Designing a minibinder against a bacterial ABM domain

The target was a bacterial ABM domain-containing protein, possibly represented here by just one of its domains.

Target sequence: MSKVILKGYIIASDFDLAAVKKELAIHILLTRQEEGCLVFEVSQDKKNMNRFNVYEEFTSQEAFNAHQQRLTNTEWGKISSQLKKYYKISDNN

The binder was a 72-residue miniprotein with two helices and a short C-terminal tail.

Starting sequence: DLLQKILRKILNRLFTIYDALKQQLRELREELAANPGSPEAKEIKKEIKAVKKQIKGVKEQAEYVMKFMDIP

Predicted starting complex, target first:
């Protein structure tokens, strides 16, 4: 089973920024409690307040899929669906 | 929400293909390393190039799909 490693960022508009900061804090705590979540780091960029840098690792495709399913119909899922996002799959060669 | 279900299924399929291609690449590299001077080495190198191109394509497709998903 291959580990899933993702690195990237999301962009929140000025309008969404307060909601993102509030809901993201909750989302990080819940995600770190998930079985199969190894790393979940999301932090506001120090130079661009609208950018949040993302680094995450899950033990398997199944663990990542379960994480995504949990987001469906959540407040975070609704907010994040509107955000611009850019991710790369990392191999950790 | 139906869209998110569809996107999750697409991404899962892409990850499955990605993993299979990565395994195929490992096996080809092992075969080449074990028999570097063999008559088949040239063909194995061609297969490695082809598999690496497929990996790049699947990775790009997965990264594109993720733009539309409710993540992180």

The site combined a helical stretch of the target, from Q61 to Q69, with a strand running from K85 to I89 and on into a loop at D91. The binder's first helix lay against the helical stretch and reached across to target S2, V4, I89 and D91, while its second helix met the strand. The tail ended in a pocket lined by target I10, H27, F40, V54, W76 and Y87.

All structures and binding outcomes described here were computed, and none was measured. Each candidate was made by applying one or more swaps to the reference, meaning the best design up to that point.

1. The first candidate combined L11→F in the first helix with D70→A in the tail. L11 had only grazed target F64 and Q68, and D70 had rested against target S81. Predicted binding with these swaps improved, and the candidate became the reference. F11 packed against target F64, which binder F15 gave up, while the backbone of A70 hydrogen-bonded to target Q68. Aromatic packing and a smaller, uncharged tail residue may both have helped.

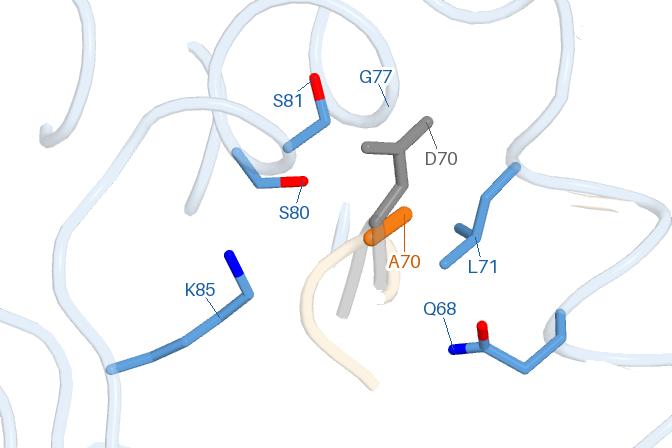
D70→A beside target Q68, S81 and K85, with the old side chain in gray, the new one in orange and target residues in blue. Only one of the repeated predictions is pictured each time, with dashes for its possible hydrogen bonds; only those that persist from model to model count as bonds in the text.

2. Next came E63→Q, M69→Q and A70→D. In the second helix, E63 had contacted target K88 and I89 and hydrogen-bonded to the I89 backbone. The backbones of M69 and A70 had bonded to target K85 and Q68, respectively. The variant's modelled engagement with the target faded sharply. No reliable pose emerged, and neutralizing the charge beside target K88 was one of several possible causes.

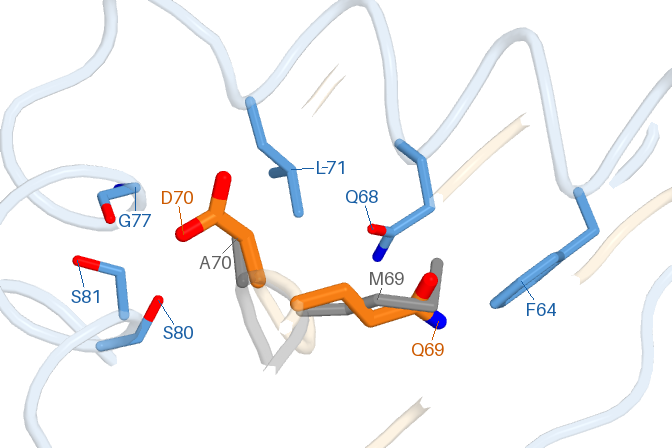
A70→D and M69→Q laid onto the reference pose, with target F64, Q68 and S81.

3. F11→T replaced the ring that lay against target F64. With this swap applied, expected binding was greatly reduced. The binder could not be placed with confidence. Threonine is short, polar and less comfortable in a helix, so it probably served poorly where leucine had been tolerated and phenylalanine had packed.

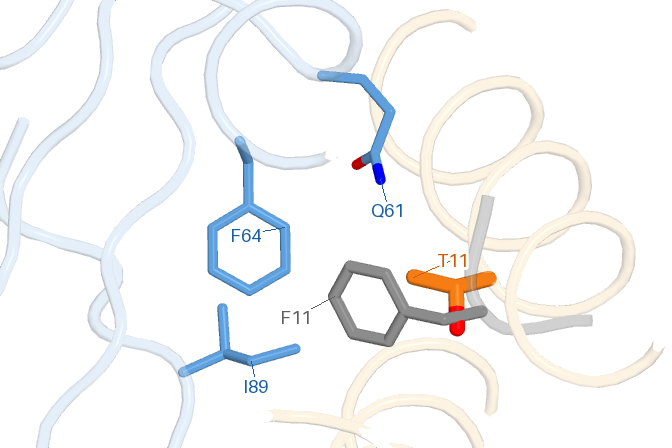
F11→T with target Q61, F64 and I89.

4. This candidate carried F11→H, K67→H and A70→E. F11 had touched target F64, K67 in the second helix had met target K85 and Y86, and A70 had bonded to target Q68. The swaps were predicted to leave the binder far less able to bind. Its placement was uncertain. A more polar residue at position 11 would fit the threonine result, although the other swaps could also have contributed.

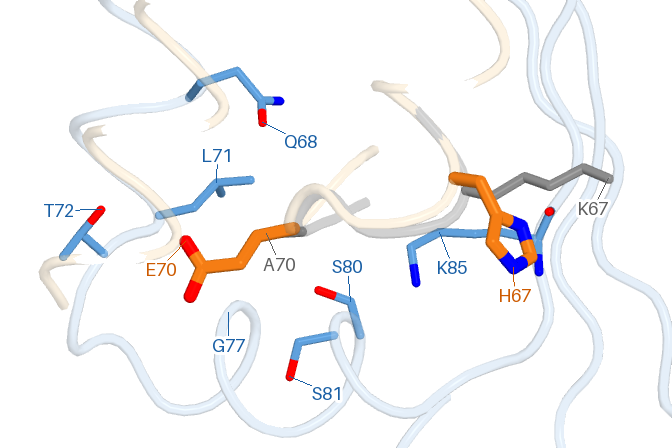
A70→E and K67→H with target Q68, S81 and K85.

5. D19→N and E63→R removed two acidic side chains. D19, in the first helix, had hydrogen-bonded to target S2, and E63 had lain against target K88 and I89. Computed binding after these swaps was much reduced. No dependable pose was found. Arginine may have been repelled by target K88, but its effect was not isolated.

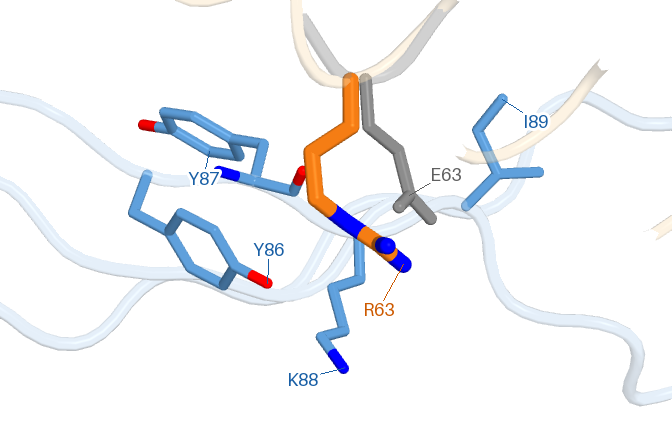
E63→R laid onto the reference pose, beside target Y87, K88 and I89.

6. N12→Q lengthened a first-helix amide that had packed against and hydrogen-bonded to target Q61 and N65. Binding with N12→Q improved in the prediction, and the swap joined the reference. Q12 kept the packing but lost both hydrogen bonds, while binder P72 regained contacts with target I10 and F40 that the first candidate had lost. The local contacts did not clearly explain the gain.

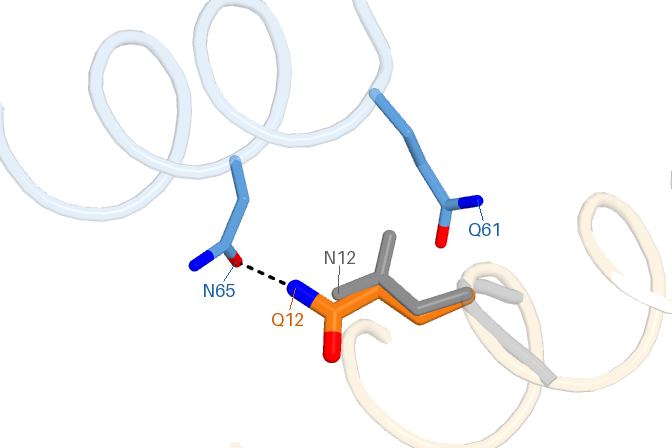
N12→Q beside target Q61 and N65.

7. K59→A and K67→R altered the second helix. K59 had packed against target I89 and hydrogen-bonded to its backbone, and K67 had leaned on target Y86. Predicted engagement with the target fell steeply. Both new residues made only glancing contact, and binder E63 lost its packing against target I89 despite gaining a salt bridge to K88. A looser hold on the strand was a plausible cause.

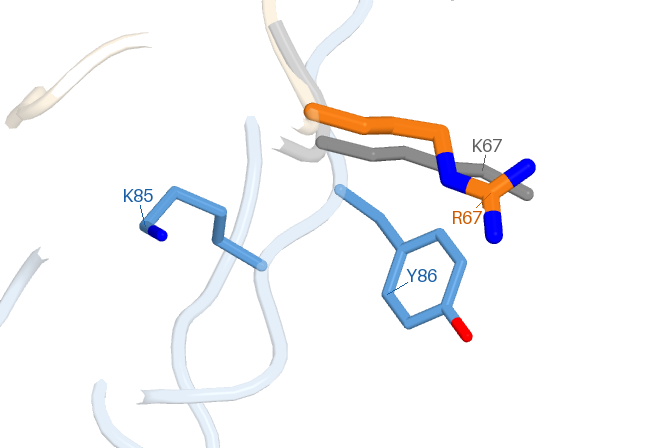
K67→R beside target K85 and Y86.

8. P72→G removed the ring of the terminal residue, which had occupied the target's pocket while its backbone bonded to target H27 and W76. With this swap applied, modelled binding was roughly maintained, and the reference kept proline. G72 lost the packing but hydrogen-bonded to target H27 and H67, and binder I71 gained backbone bonds to target W76 and S80. These may have compensated for the missing ring.

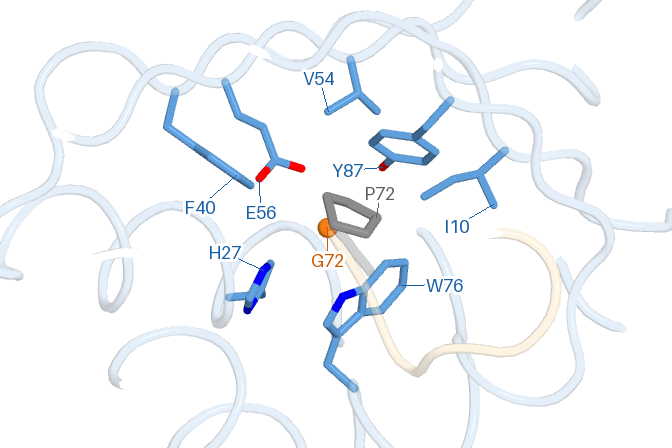
P72→G among target I10, H27, F40, V54, W76 and Y87.

9. Q12→F, F15→M and D19→F all fell in the first helix. Q12 had touched target Q61 and N65, F15 had touched target V4, Q61 and I89, and D19 had bonded to target S2. The variant was predicted to be better able to bind, and it became the reference. F12 spread across target Q61, E62 and N65, M15 retained I89, and F19 covered S2 and V4. Broader aromatic coverage probably helped, though no single swap could take the credit.

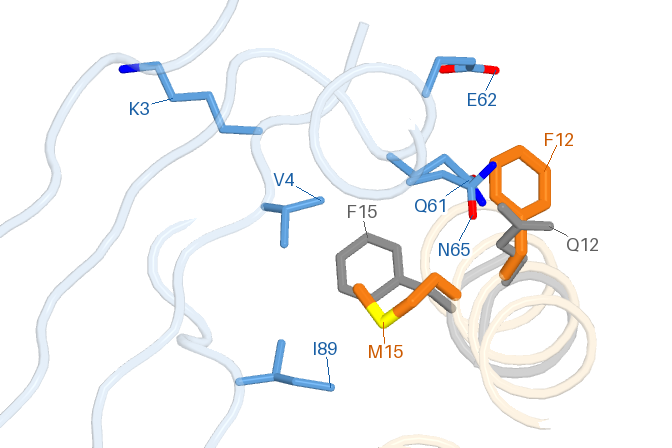
Q12→F and F15→M with target V4, Q61, E62, N65 and I89.

10. E63→A trimmed away the glutamate that met target K88 and the I89 backbone. Expected binding after the swap was greatly reduced. The binder found no convincing pose. Because this swap came alone, it pointed to the glutamate itself, whose reach, charge and hydrogen bond likely held the second helix against the strand.

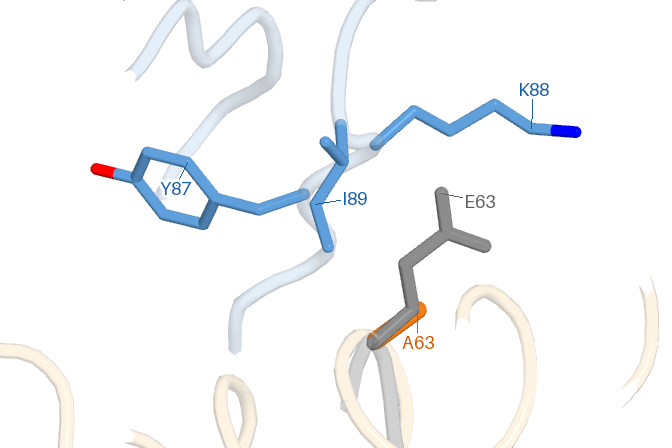
E63→A laid onto the reference pose, beside target Y87, K88 and I89.

11. F12→Q and E63→Y replaced the ring lying over target Q61, E62 and N65 and the glutamate beside target K88 and I89. Computed binding with this pair worsened greatly. The binder adopted a different pose, with Q12 against target T72 and Y63 among target V4, Q61, F64 and D91. Losing the glutamate's hold on the strand may have allowed the move.

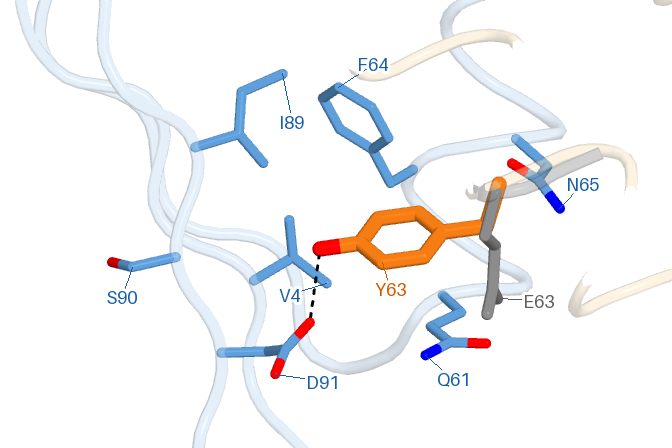
E63→Y with the reference binder laid onto the new pose, near target V4, Q61, F64 and D91.

12. K22→E, K59→R and K67→L exchanged three lysines. K59 had bonded to the target's I89 backbone, whereas K22 had only brushed target D91 and N93, and K67 had skimmed K85 and Y86. The variant's predicted engagement faded severely. No pose was trustworthy. Repulsion between E22 and target D91 was one possibility, and a poor fit for arginine at position 59 was another.

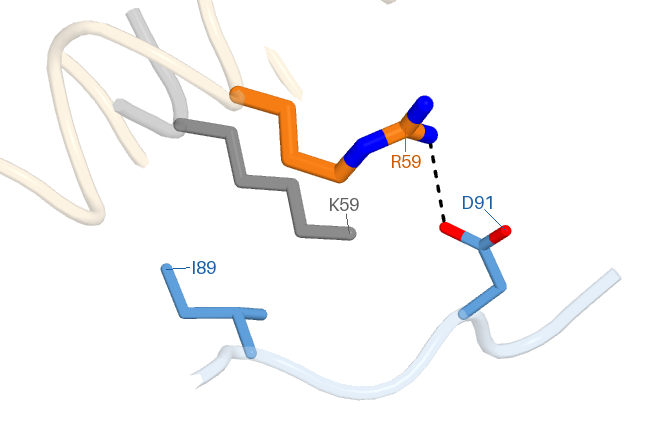
K59→R with target I89 and D91.

13. Q4→Y, K59→W and A62→M added bulk to both helices. Q4 had lightly touched target S81, K59 had held target I89, and A62 had just reached that same residue. With these swaps applied, modelled binding was sharply reduced. The binder's position was unresolved. Crowding near target I89 or loss of the lysine's hydrogen bond could have been responsible.

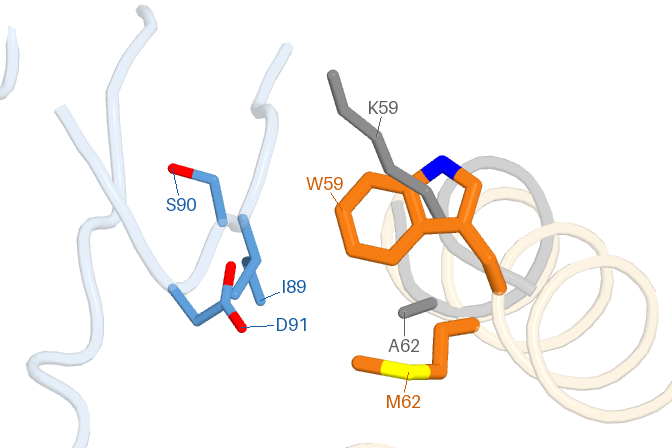
K59→W and A62→M with target I89, S90 and D91.

14. P72→R put a long, charged side chain in place of the proline nestled among target I10, F40, V54, W76 and Y87. The swap was predicted to leave the binder much less able to bind. R72 lost the pocket and merely brushed target Q68 and L71, and binder M69 lost its backbone bond to target K85. The largely nonpolar pocket apparently accommodated proline or glycine, but not arginine's bulk and charge.

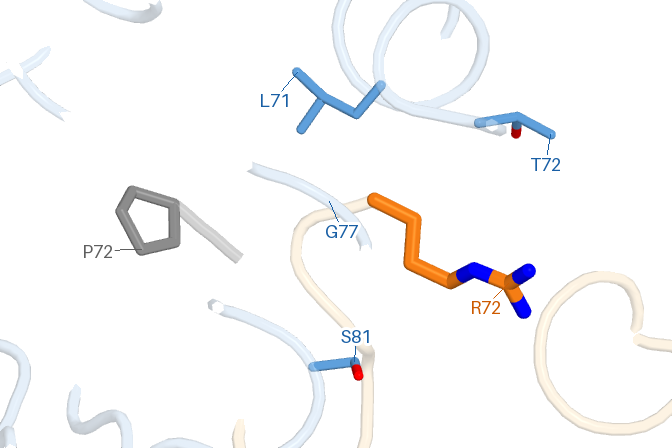
P72→R with the reference binder laid onto the new pose, near target L71, T72, G77 and S81.

15. M66→Q changed a second-helix residue that had packed against target L6, Y87 and I89. Computed binding after the swap was far weaker. No reliable arrangement of the complex appeared. Glutamine is close to methionine in size, so the likely problem was placing a polar amide on a hydrophobic patch.

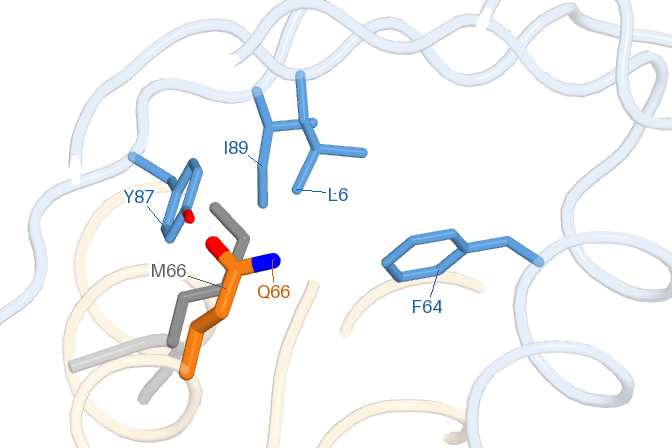
M66→Q with target L6, F64, Y87 and I89.

16. F12→N and F19→W replaced the rings covering target Q61, E62 and N65 and target S2 and V4, respectively. Predicted binding with these swaps worsened. N12 hydrogen-bonded to target N65 but no longer packed against Q61 or E62, and W19 traded target V4 for K3. Either loss of packing could have outweighed the new contacts.

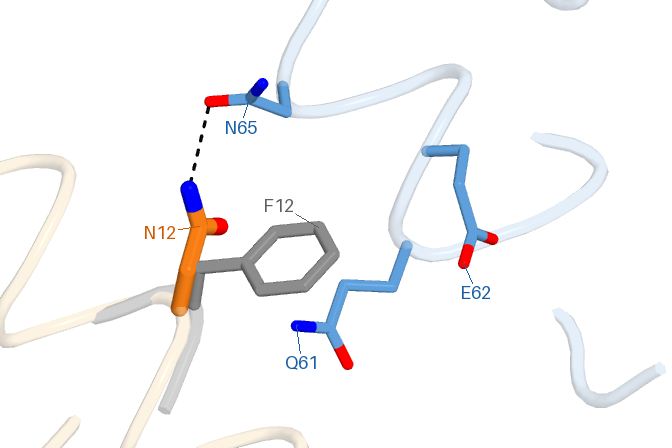
F12→N beside target Q61, E62 and N65.

17. Y18→F removed the hydroxyl from a first-helix ring that had rested on target I89 and hydrogen-bonded to D91. The variant's modelled engagement remained about steady, and the reference kept tyrosine. F18 packed against both target residues, and binder K22 gained contact with D91. The hydroxyl therefore seemed dispensable while the ring stayed in place.

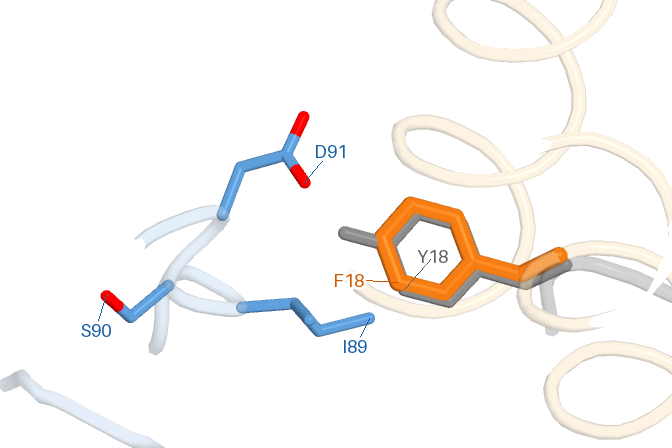
Y18→F beside target I89, S90 and D91.

18. E63→F put a nonpolar ring where glutamate had met target K88 and I89. With this swap applied, expected binding was greatly reduced. The pose changed, and F63 lay among target V4, Q61, F64 and I89, much as tyrosine had. Phenylalanine could not supply the glutamate's charge or hydrogen bond, and the new packing apparently did not make up for them.

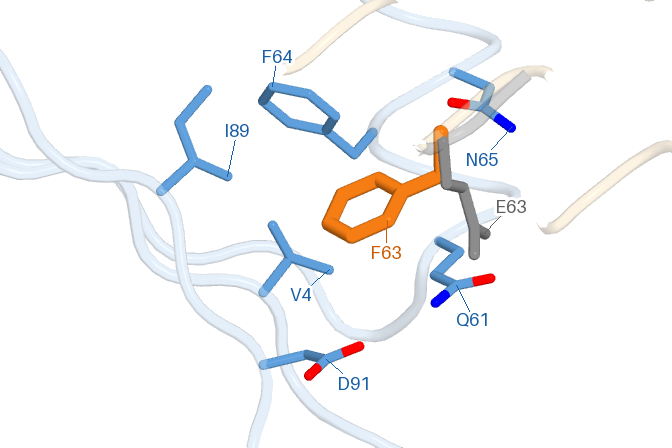
E63→F with the reference binder laid onto the new pose, near target V4, Q61, F64 and I89.

The best design overall was candidate 9, which differed from the start by L11→F, N12→F, F15→M, D19→F and D70→A. It was predicted to bind far better than the starting design, and its interface was modelled with confidence.

Final sequence: DLLQKILRKIFFRLMTIYFALKQQLRELREELAANPGSPEAKEIKKEIKAVKKQIKGVKEQAEYVMKFMAIP

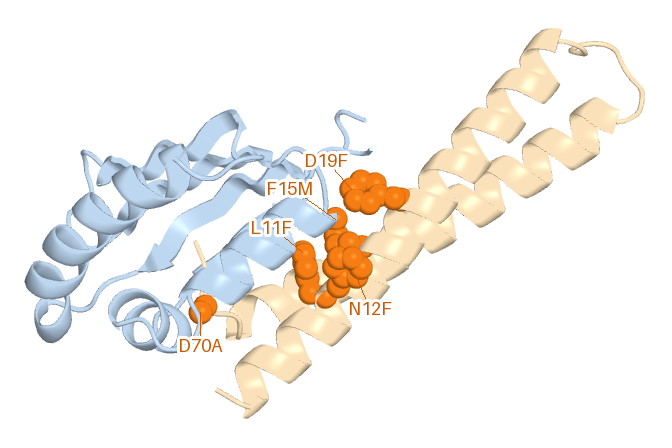
The whole final complex, with the target in pale blue, the binder in pale orange and side chains that differ from the start as orange spheres.

Along the target's strand, the predictions favored glutamate at binder position 63, beside target K88 and the I89 backbone, and hydrophobic methionine at 66, against target L6, Y87 and I89. Every candidate that replaced either fared far worse. Lysine at 59 also looked worth keeping, although it was never changed alone.

On the first helix, they favored phenylalanine at binder position 11, against target F64, and accepted either tyrosine or phenylalanine at 18. Phenylalanines at 12 and 19 were favored as a group with methionine at 15. The tail did best with alanine at 70, a choice never tested alone, and with a compact residue at 72, proline or glycine, whose backbone could hydrogen-bond within the pocket.

The predictions argued against polar replacements at binder positions 11 and 66, neutral or positive residues at 63, and a long, charged side chain at 72.